Interviewer: An arginine sits beside a patch of leucines and valines on our target, a polyketide cyclase from Plantactinospora.

The target sequence is: MDDDLANRFDDIHWPDGLSPEGADLFTHNEVFIDASCSTVWQLLIAAEQWPQWYPNAHDVQILNDRTGVLREDSRFQWTTLGIDVLSEIFEFVPDTRIGWYGNAVGLRAYHAWRLLDESNRCHVIMEEAARGPAAVGMRNSDPDGMHKAHDLWNDRLKLLAERR

The starting minibinder, 65 residues long, is: SEDREEILEERLNLFERQFVRIFERFMAGLEKNPDGDDGEDVFLDFRDELRVFLESFEEMLEEFA

How do they meet?

Designer: Binder helix 1 lies across the target's strands, from that arginine, R75, past L86 and D84 to the loop residue V105. Helix 2 reaches the same loop and the target's P133. Every structure and binding outcome here comes from computation, not measurement. Each candidate is built on the template, the best design so far.

Interviewer: Binder R11 rests on target L86. What does R11E do?

Designer: Predicted affinity decreases, and no reliable pose emerges. The reversed charge may suit the target's acidic D84 and E88 poorly.

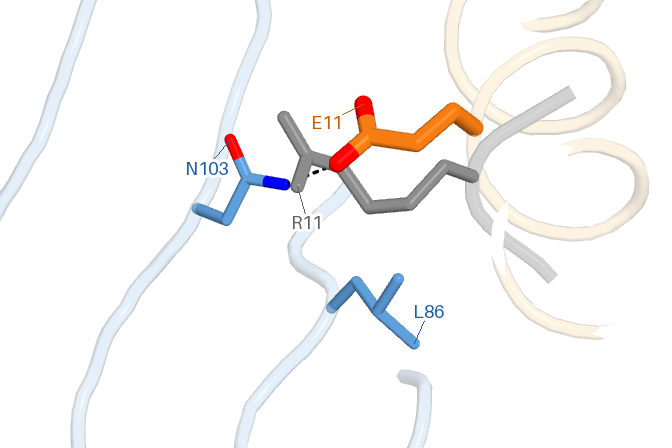
R11E near target L86 and N103, with the old side chain gray, the new one orange and target residues blue. Here and below, any dashes link polar atoms that lie close in one sampled model; only those that persist from model to model count as bonds in the text.

Interviewer: Binder E10 touches target L63, R75 and L86, forming a salt bridge with R75. What about E10F?

Designer: The modelled interaction gets much weaker, and the binder's placement is uncertain. A phenyl ring probably cannot make up for the lost charge pair.

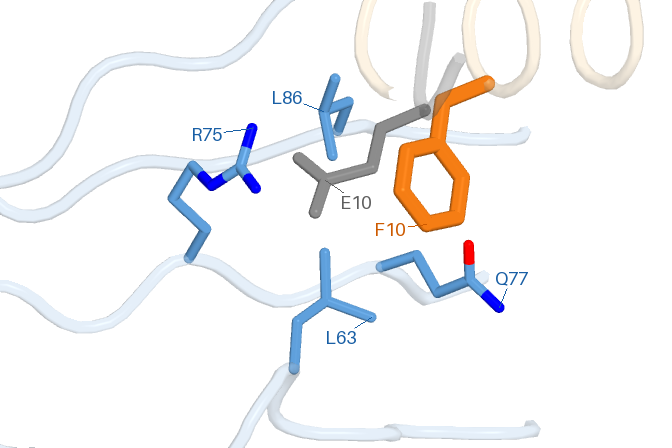
E10F beside target L63, R75, Q77 and L86.

Interviewer: And E10N with R11V, changing both binder residues that lie against target L86?

Designer: The pair is strongly disfavored by the calculation, with no dependable pose. Losing the R75 salt bridge may contribute, but the mutations' effects cannot be separated.

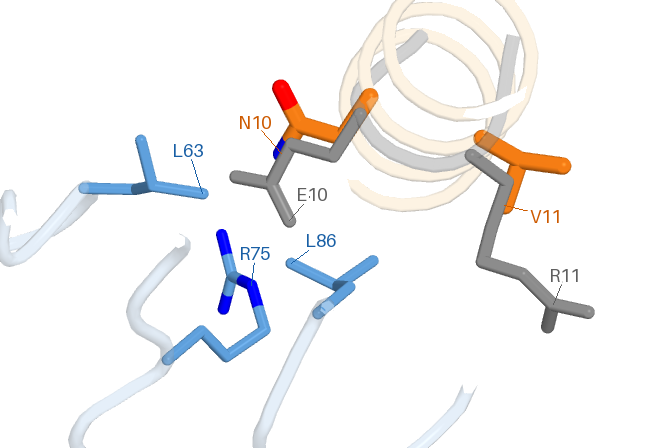
E10N and R11V laid onto the earlier pose, near target L63, R75 and L86.

Interviewer: Binder L14 nestles among target D84, V85 and A104. How does L14K fare?

Designer: Predicted affinity decreases sharply, leaving no clear binding arrangement. Even with D84 nearby, burying a charge against valine and alanine is probably costly.

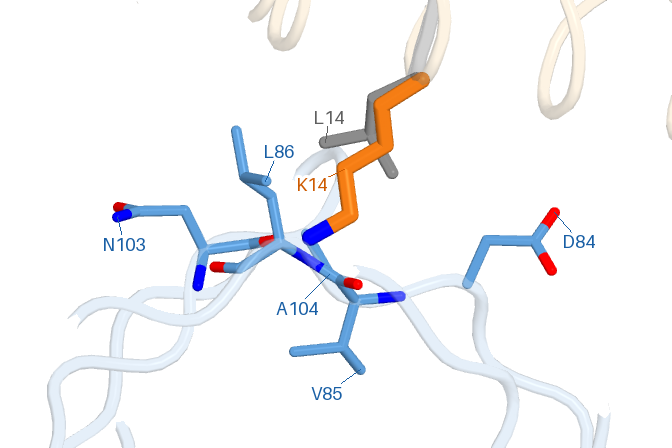
L14K laid onto the earlier pose, near target D84, V85 and A104.

Interviewer: Suppose that leucine changes through L14I, together with F15Q, where the binder's phenylalanine touches target V105.

Designer: Predicted affinity is essentially unchanged, so the template stays. I14 keeps target D84 and V85 and trades A104 for L86. Q15 only grazes V105, while binder R11 gains target N103. Isoleucine seems to preserve the nonpolar packing, though opposing effects could be cancelling.

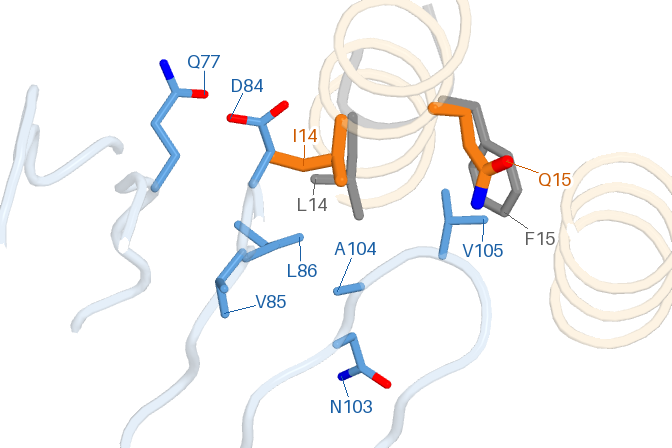
L14I and F15Q with target D84, V85, L86 and V105.

Interviewer: On helix 2, binder F53 only brushes target V105. What happens with F53L?

Designer: It is predicted to diminish binding greatly, and no pose is convincing. So light a contact doesn't explain that; the ring may support the binder's own helix packing.

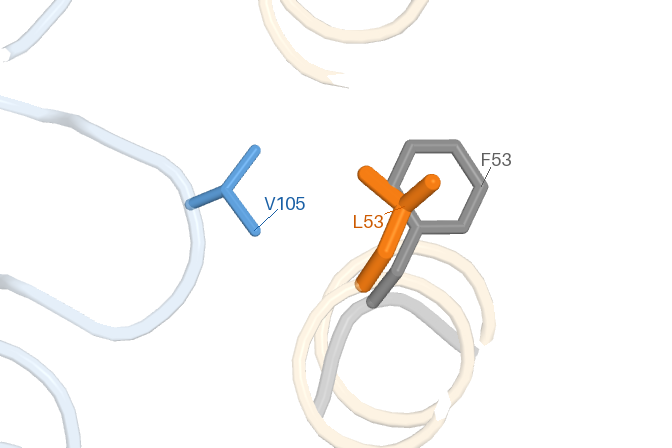
F53L beside target V105.

Interviewer: And F53K, at that same glancing contact?

Designer: The modelled interaction again gets far weaker, without a settled pose. Neither leucine nor lysine replaces the phenylalanine, suggesting that its aromatic bulk matters.

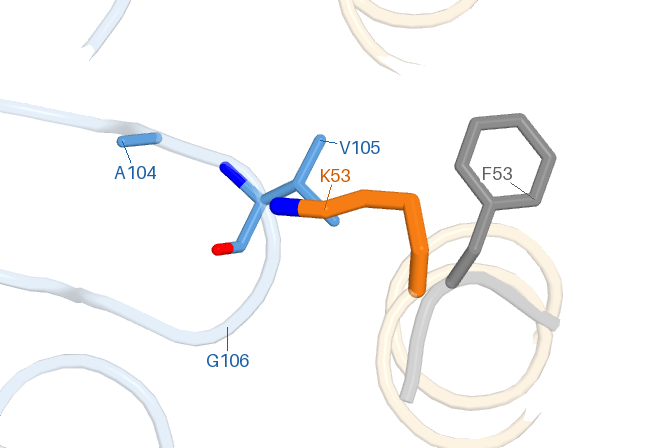
F53K laid onto the earlier pose, near target A104, V105 and G106.

Interviewer: What if E10T puts a small polar residue in place of the glutamate paired with target R75?

Designer: Predicted affinity decreases steeply, and the contacts cannot be trusted. Threonine presumably lacks both the reach and the charge.

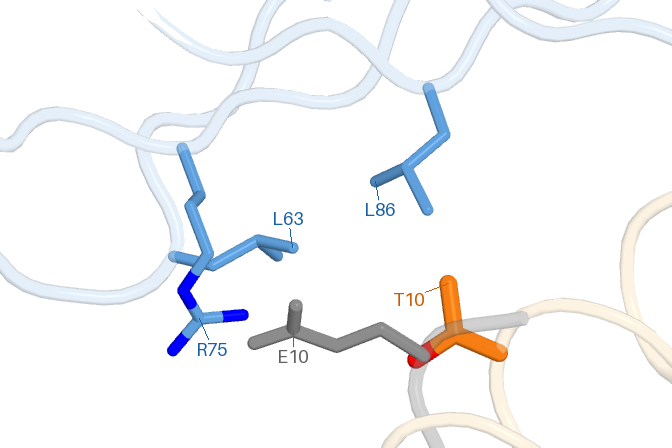
E10T with target L63, R75 and L86.

Interviewer: E10I and L14A alter that salt bridge and the leucine against target D84, V85 and A104. What follows?

Designer: This candidate is disfavored by the calculation and has no reliable pose. Lost charge, reduced packing or both could be responsible.

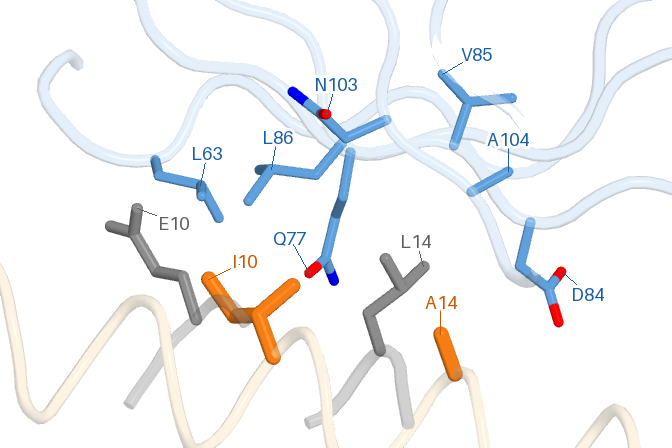
E10I and L14A near target L63, D84, V85, L86 and A104.

Interviewer: Binder I7 leans on target R75, and binder V52 on target P133. What about I7R with V52I?

Designer: Predicted affinity increases, and this becomes the template. R7 forms a salt bridge with target E88, despite sitting near the positive R75, and I52 still meets P133. Either the new charge pair or the larger nonpolar side chain could help; neither is tested alone.

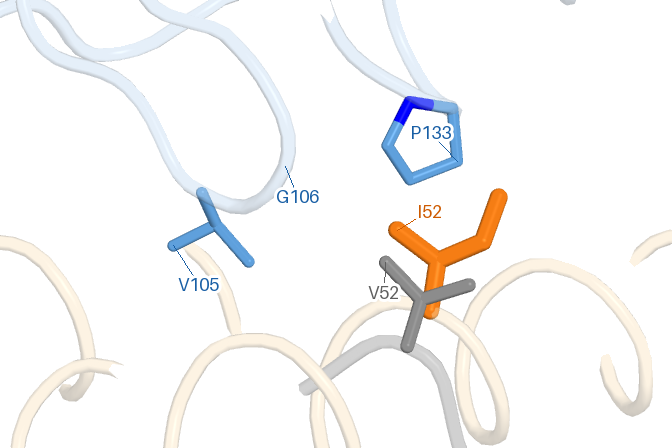
V52I with target V105, G106 and P133.

Interviewer: Here binder E10 still bridges to target R75 and touches L63 and L86. What does E10W give?

Designer: The modelled interaction gets weaker. W10 lies against all three, and binder D3 picks up a salt bridge to R75. However, binder R11 leaves L86, and binder R21 loses a hydrogen bond to target T79. Bulk apparently cannot substitute for a well-placed acid.

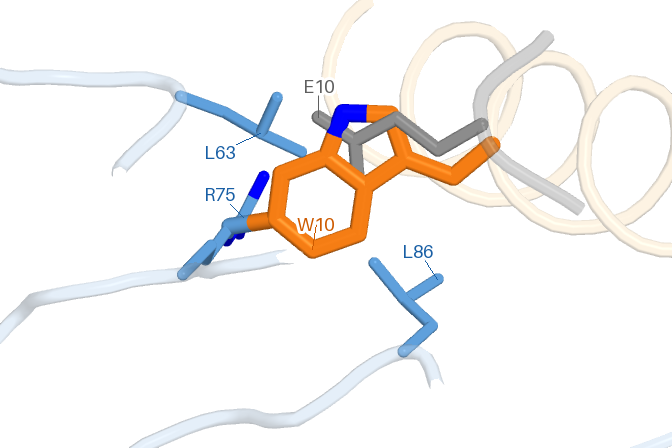
E10W against target L63, R75 and L86.

Interviewer: Binder S56 touches target V105 and hydrogen-bonds to the backbone of G106. How about S56D?

Designer: It is predicted to boost binding and joins the template. D56 keeps both contacts, packs against G106 and adds a salt bridge to target R108. The likely benefit is gaining a charge partner while keeping the hydrogen bond.

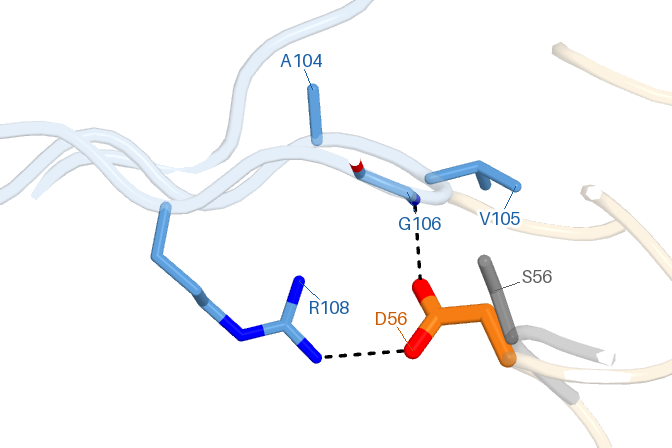
S56D with target A104, V105, G106 and R108.

Interviewer: Binder Q18 also contacts target V105. What does Q18M do?

Designer: Predicted affinity decreases substantially. M18 still touches V105, and binder R7 gains packing against target R75, so the contacts leave this loss unexplained.

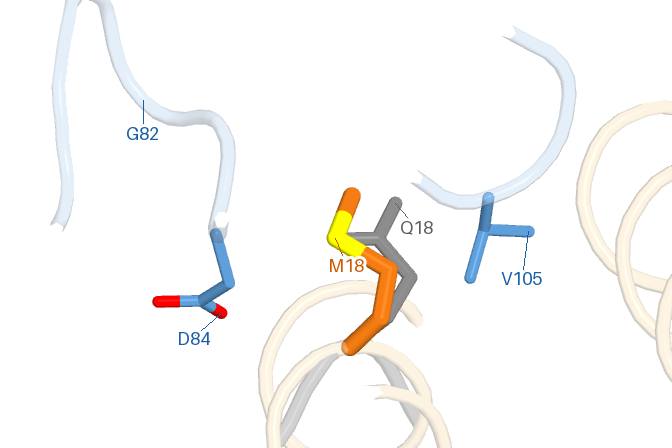
Q18M near target G82, D84 and V105.

Interviewer: Binder R11 now lies on target L86, close to the target's positive R108. And R11K?

Designer: That mutation is predicted to diminish binding. K11 keeps the charge but scarcely reaches L86, which suggests that arginine's length and flat end matter for packing.

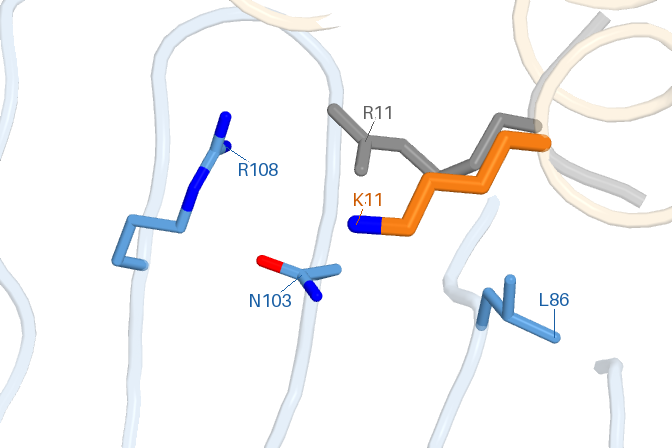
R11K with target L86, N103 and R108.

Interviewer: Consider R11L at that L86 contact, plus R17W. Binder R17 hydrogen-bonds to target T79 and lies against D84 in a salt bridge.

Designer: The calculation strongly disfavors the pair and finds no convincing pose. Tryptophan cannot keep the salt bridge, and leucine has less reach than arginine, so either could be at fault.

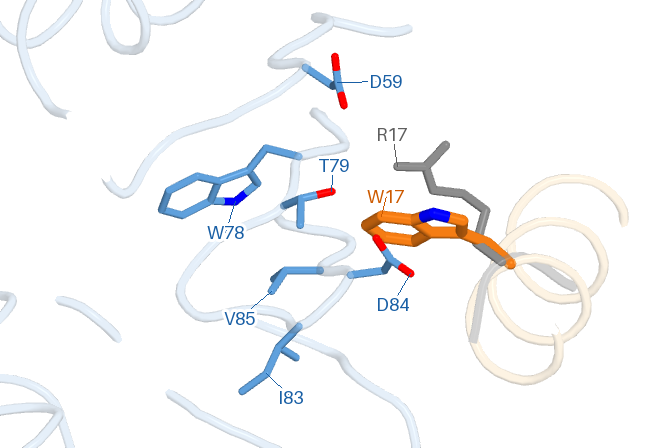
R17W laid onto the earlier pose, near target W78, T79 and D84.

Interviewer: What about Q18T, at the glutamine touching target V105?

Designer: The modelled interaction gets much stronger, making this the template. T18 retains V105. Binder R21 now packs against target G82, giving up its T79 hydrogen bond and its packing on D84. A short, branched residue may fit better than long glutamine or methionine, though the contacts alone don't account for so large a gain.

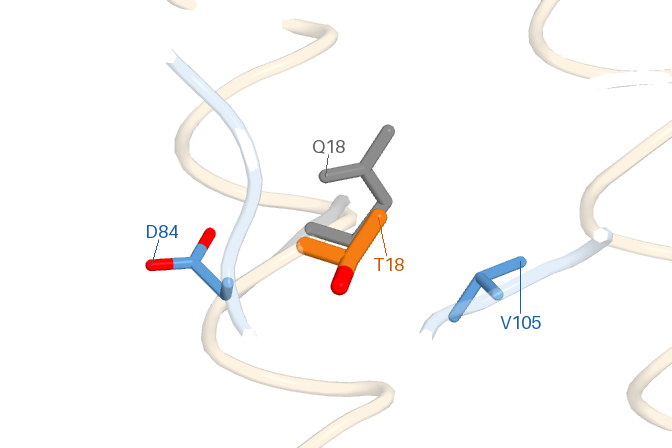
Q18T with target D84 and V105.

Interviewer: Binder F23 and L44 make no lasting contact with the target. What do F23I and L44E do together?

Designer: Predicted affinity holds about level, and neither is kept. Both new residues also lack steady target contacts, which probably explains it.

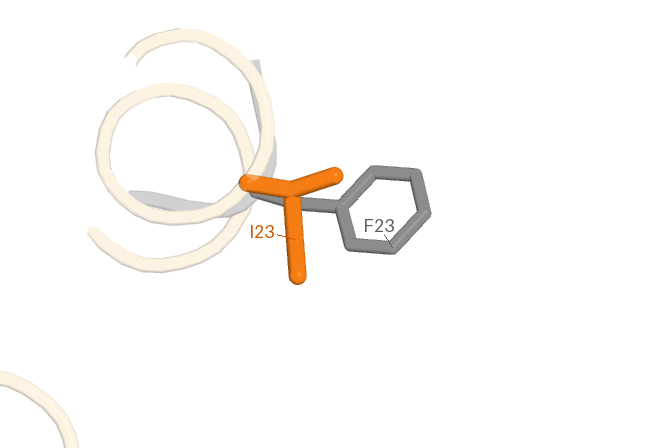
F23I, with no target residue close enough to draw.

Interviewer: And F23I alone, away from the interface?

Designer: The modelled interaction is about as strong as before, so the template stands. I23 still has no steady partner on the target, though binder R21 regains packing on target D84. By comparison, L44E also appears roughly neutral.

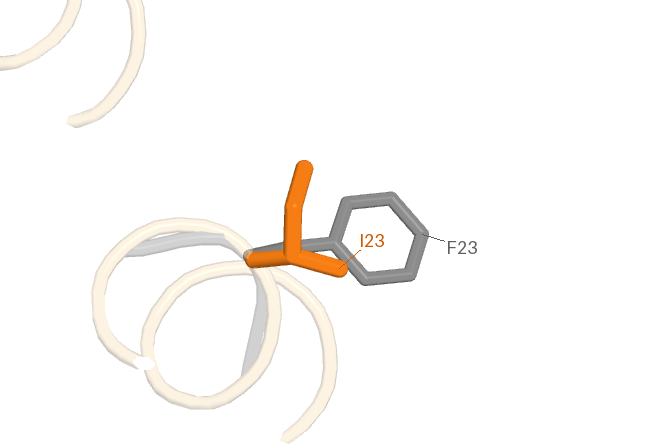
F23I alone, with no target residue in range.

Interviewer: Which design comes out best?

Designer: The one carrying I7R, Q18T, V52I and S56D. Its predicted binding is far stronger than at the start, and its interface is modelled with confidence.

Its sequence is: SEDREERLEERLNLFERTFVRIFERFMAGLEKNPDGDDGEDVFLDFRDELRIFLEDFEEMLEEFA

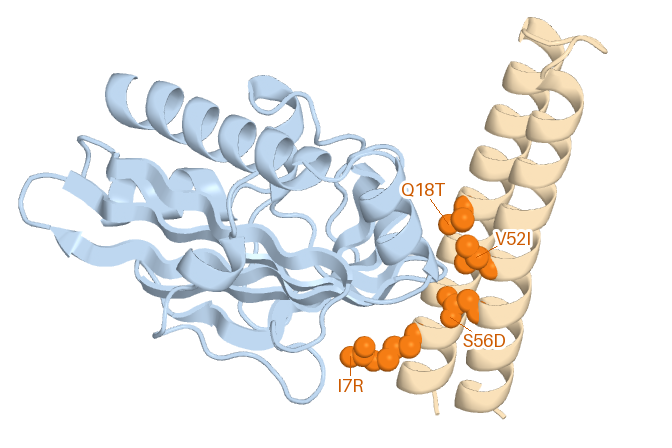
The final complex, with the target pale blue, the binder pale orange and the changed side chains as orange spheres.

Interviewer: So what does this target want from a binder?

Designer: The predictions favor nonpolar packing bordered by matched charges. On helix 1, that means glutamate at 10 facing target R75, arginine at 11 over target L86, and leucine, or perhaps isoleucine, at 14 against target V85. At 18, short threonine is favored beside target V105. Binder E6 also pairs with R75, and binder R17 and R21 with target D84, though none of those three is tested alone.

On helix 2, the predictions favor phenylalanine at 53 against V105 and aspartate at 56 for target G106 and R108. Arginine at 7 and isoleucine at 52, facing target E88 and P133 respectively, are favored as a pair.

The calculations argue against removing the acid at 10, putting lysine at 14, replacing R11 or F53, and using methionine at 18. A nonpolar neighbor on the target is not enough reason to make a polar binder residue hydrophobic.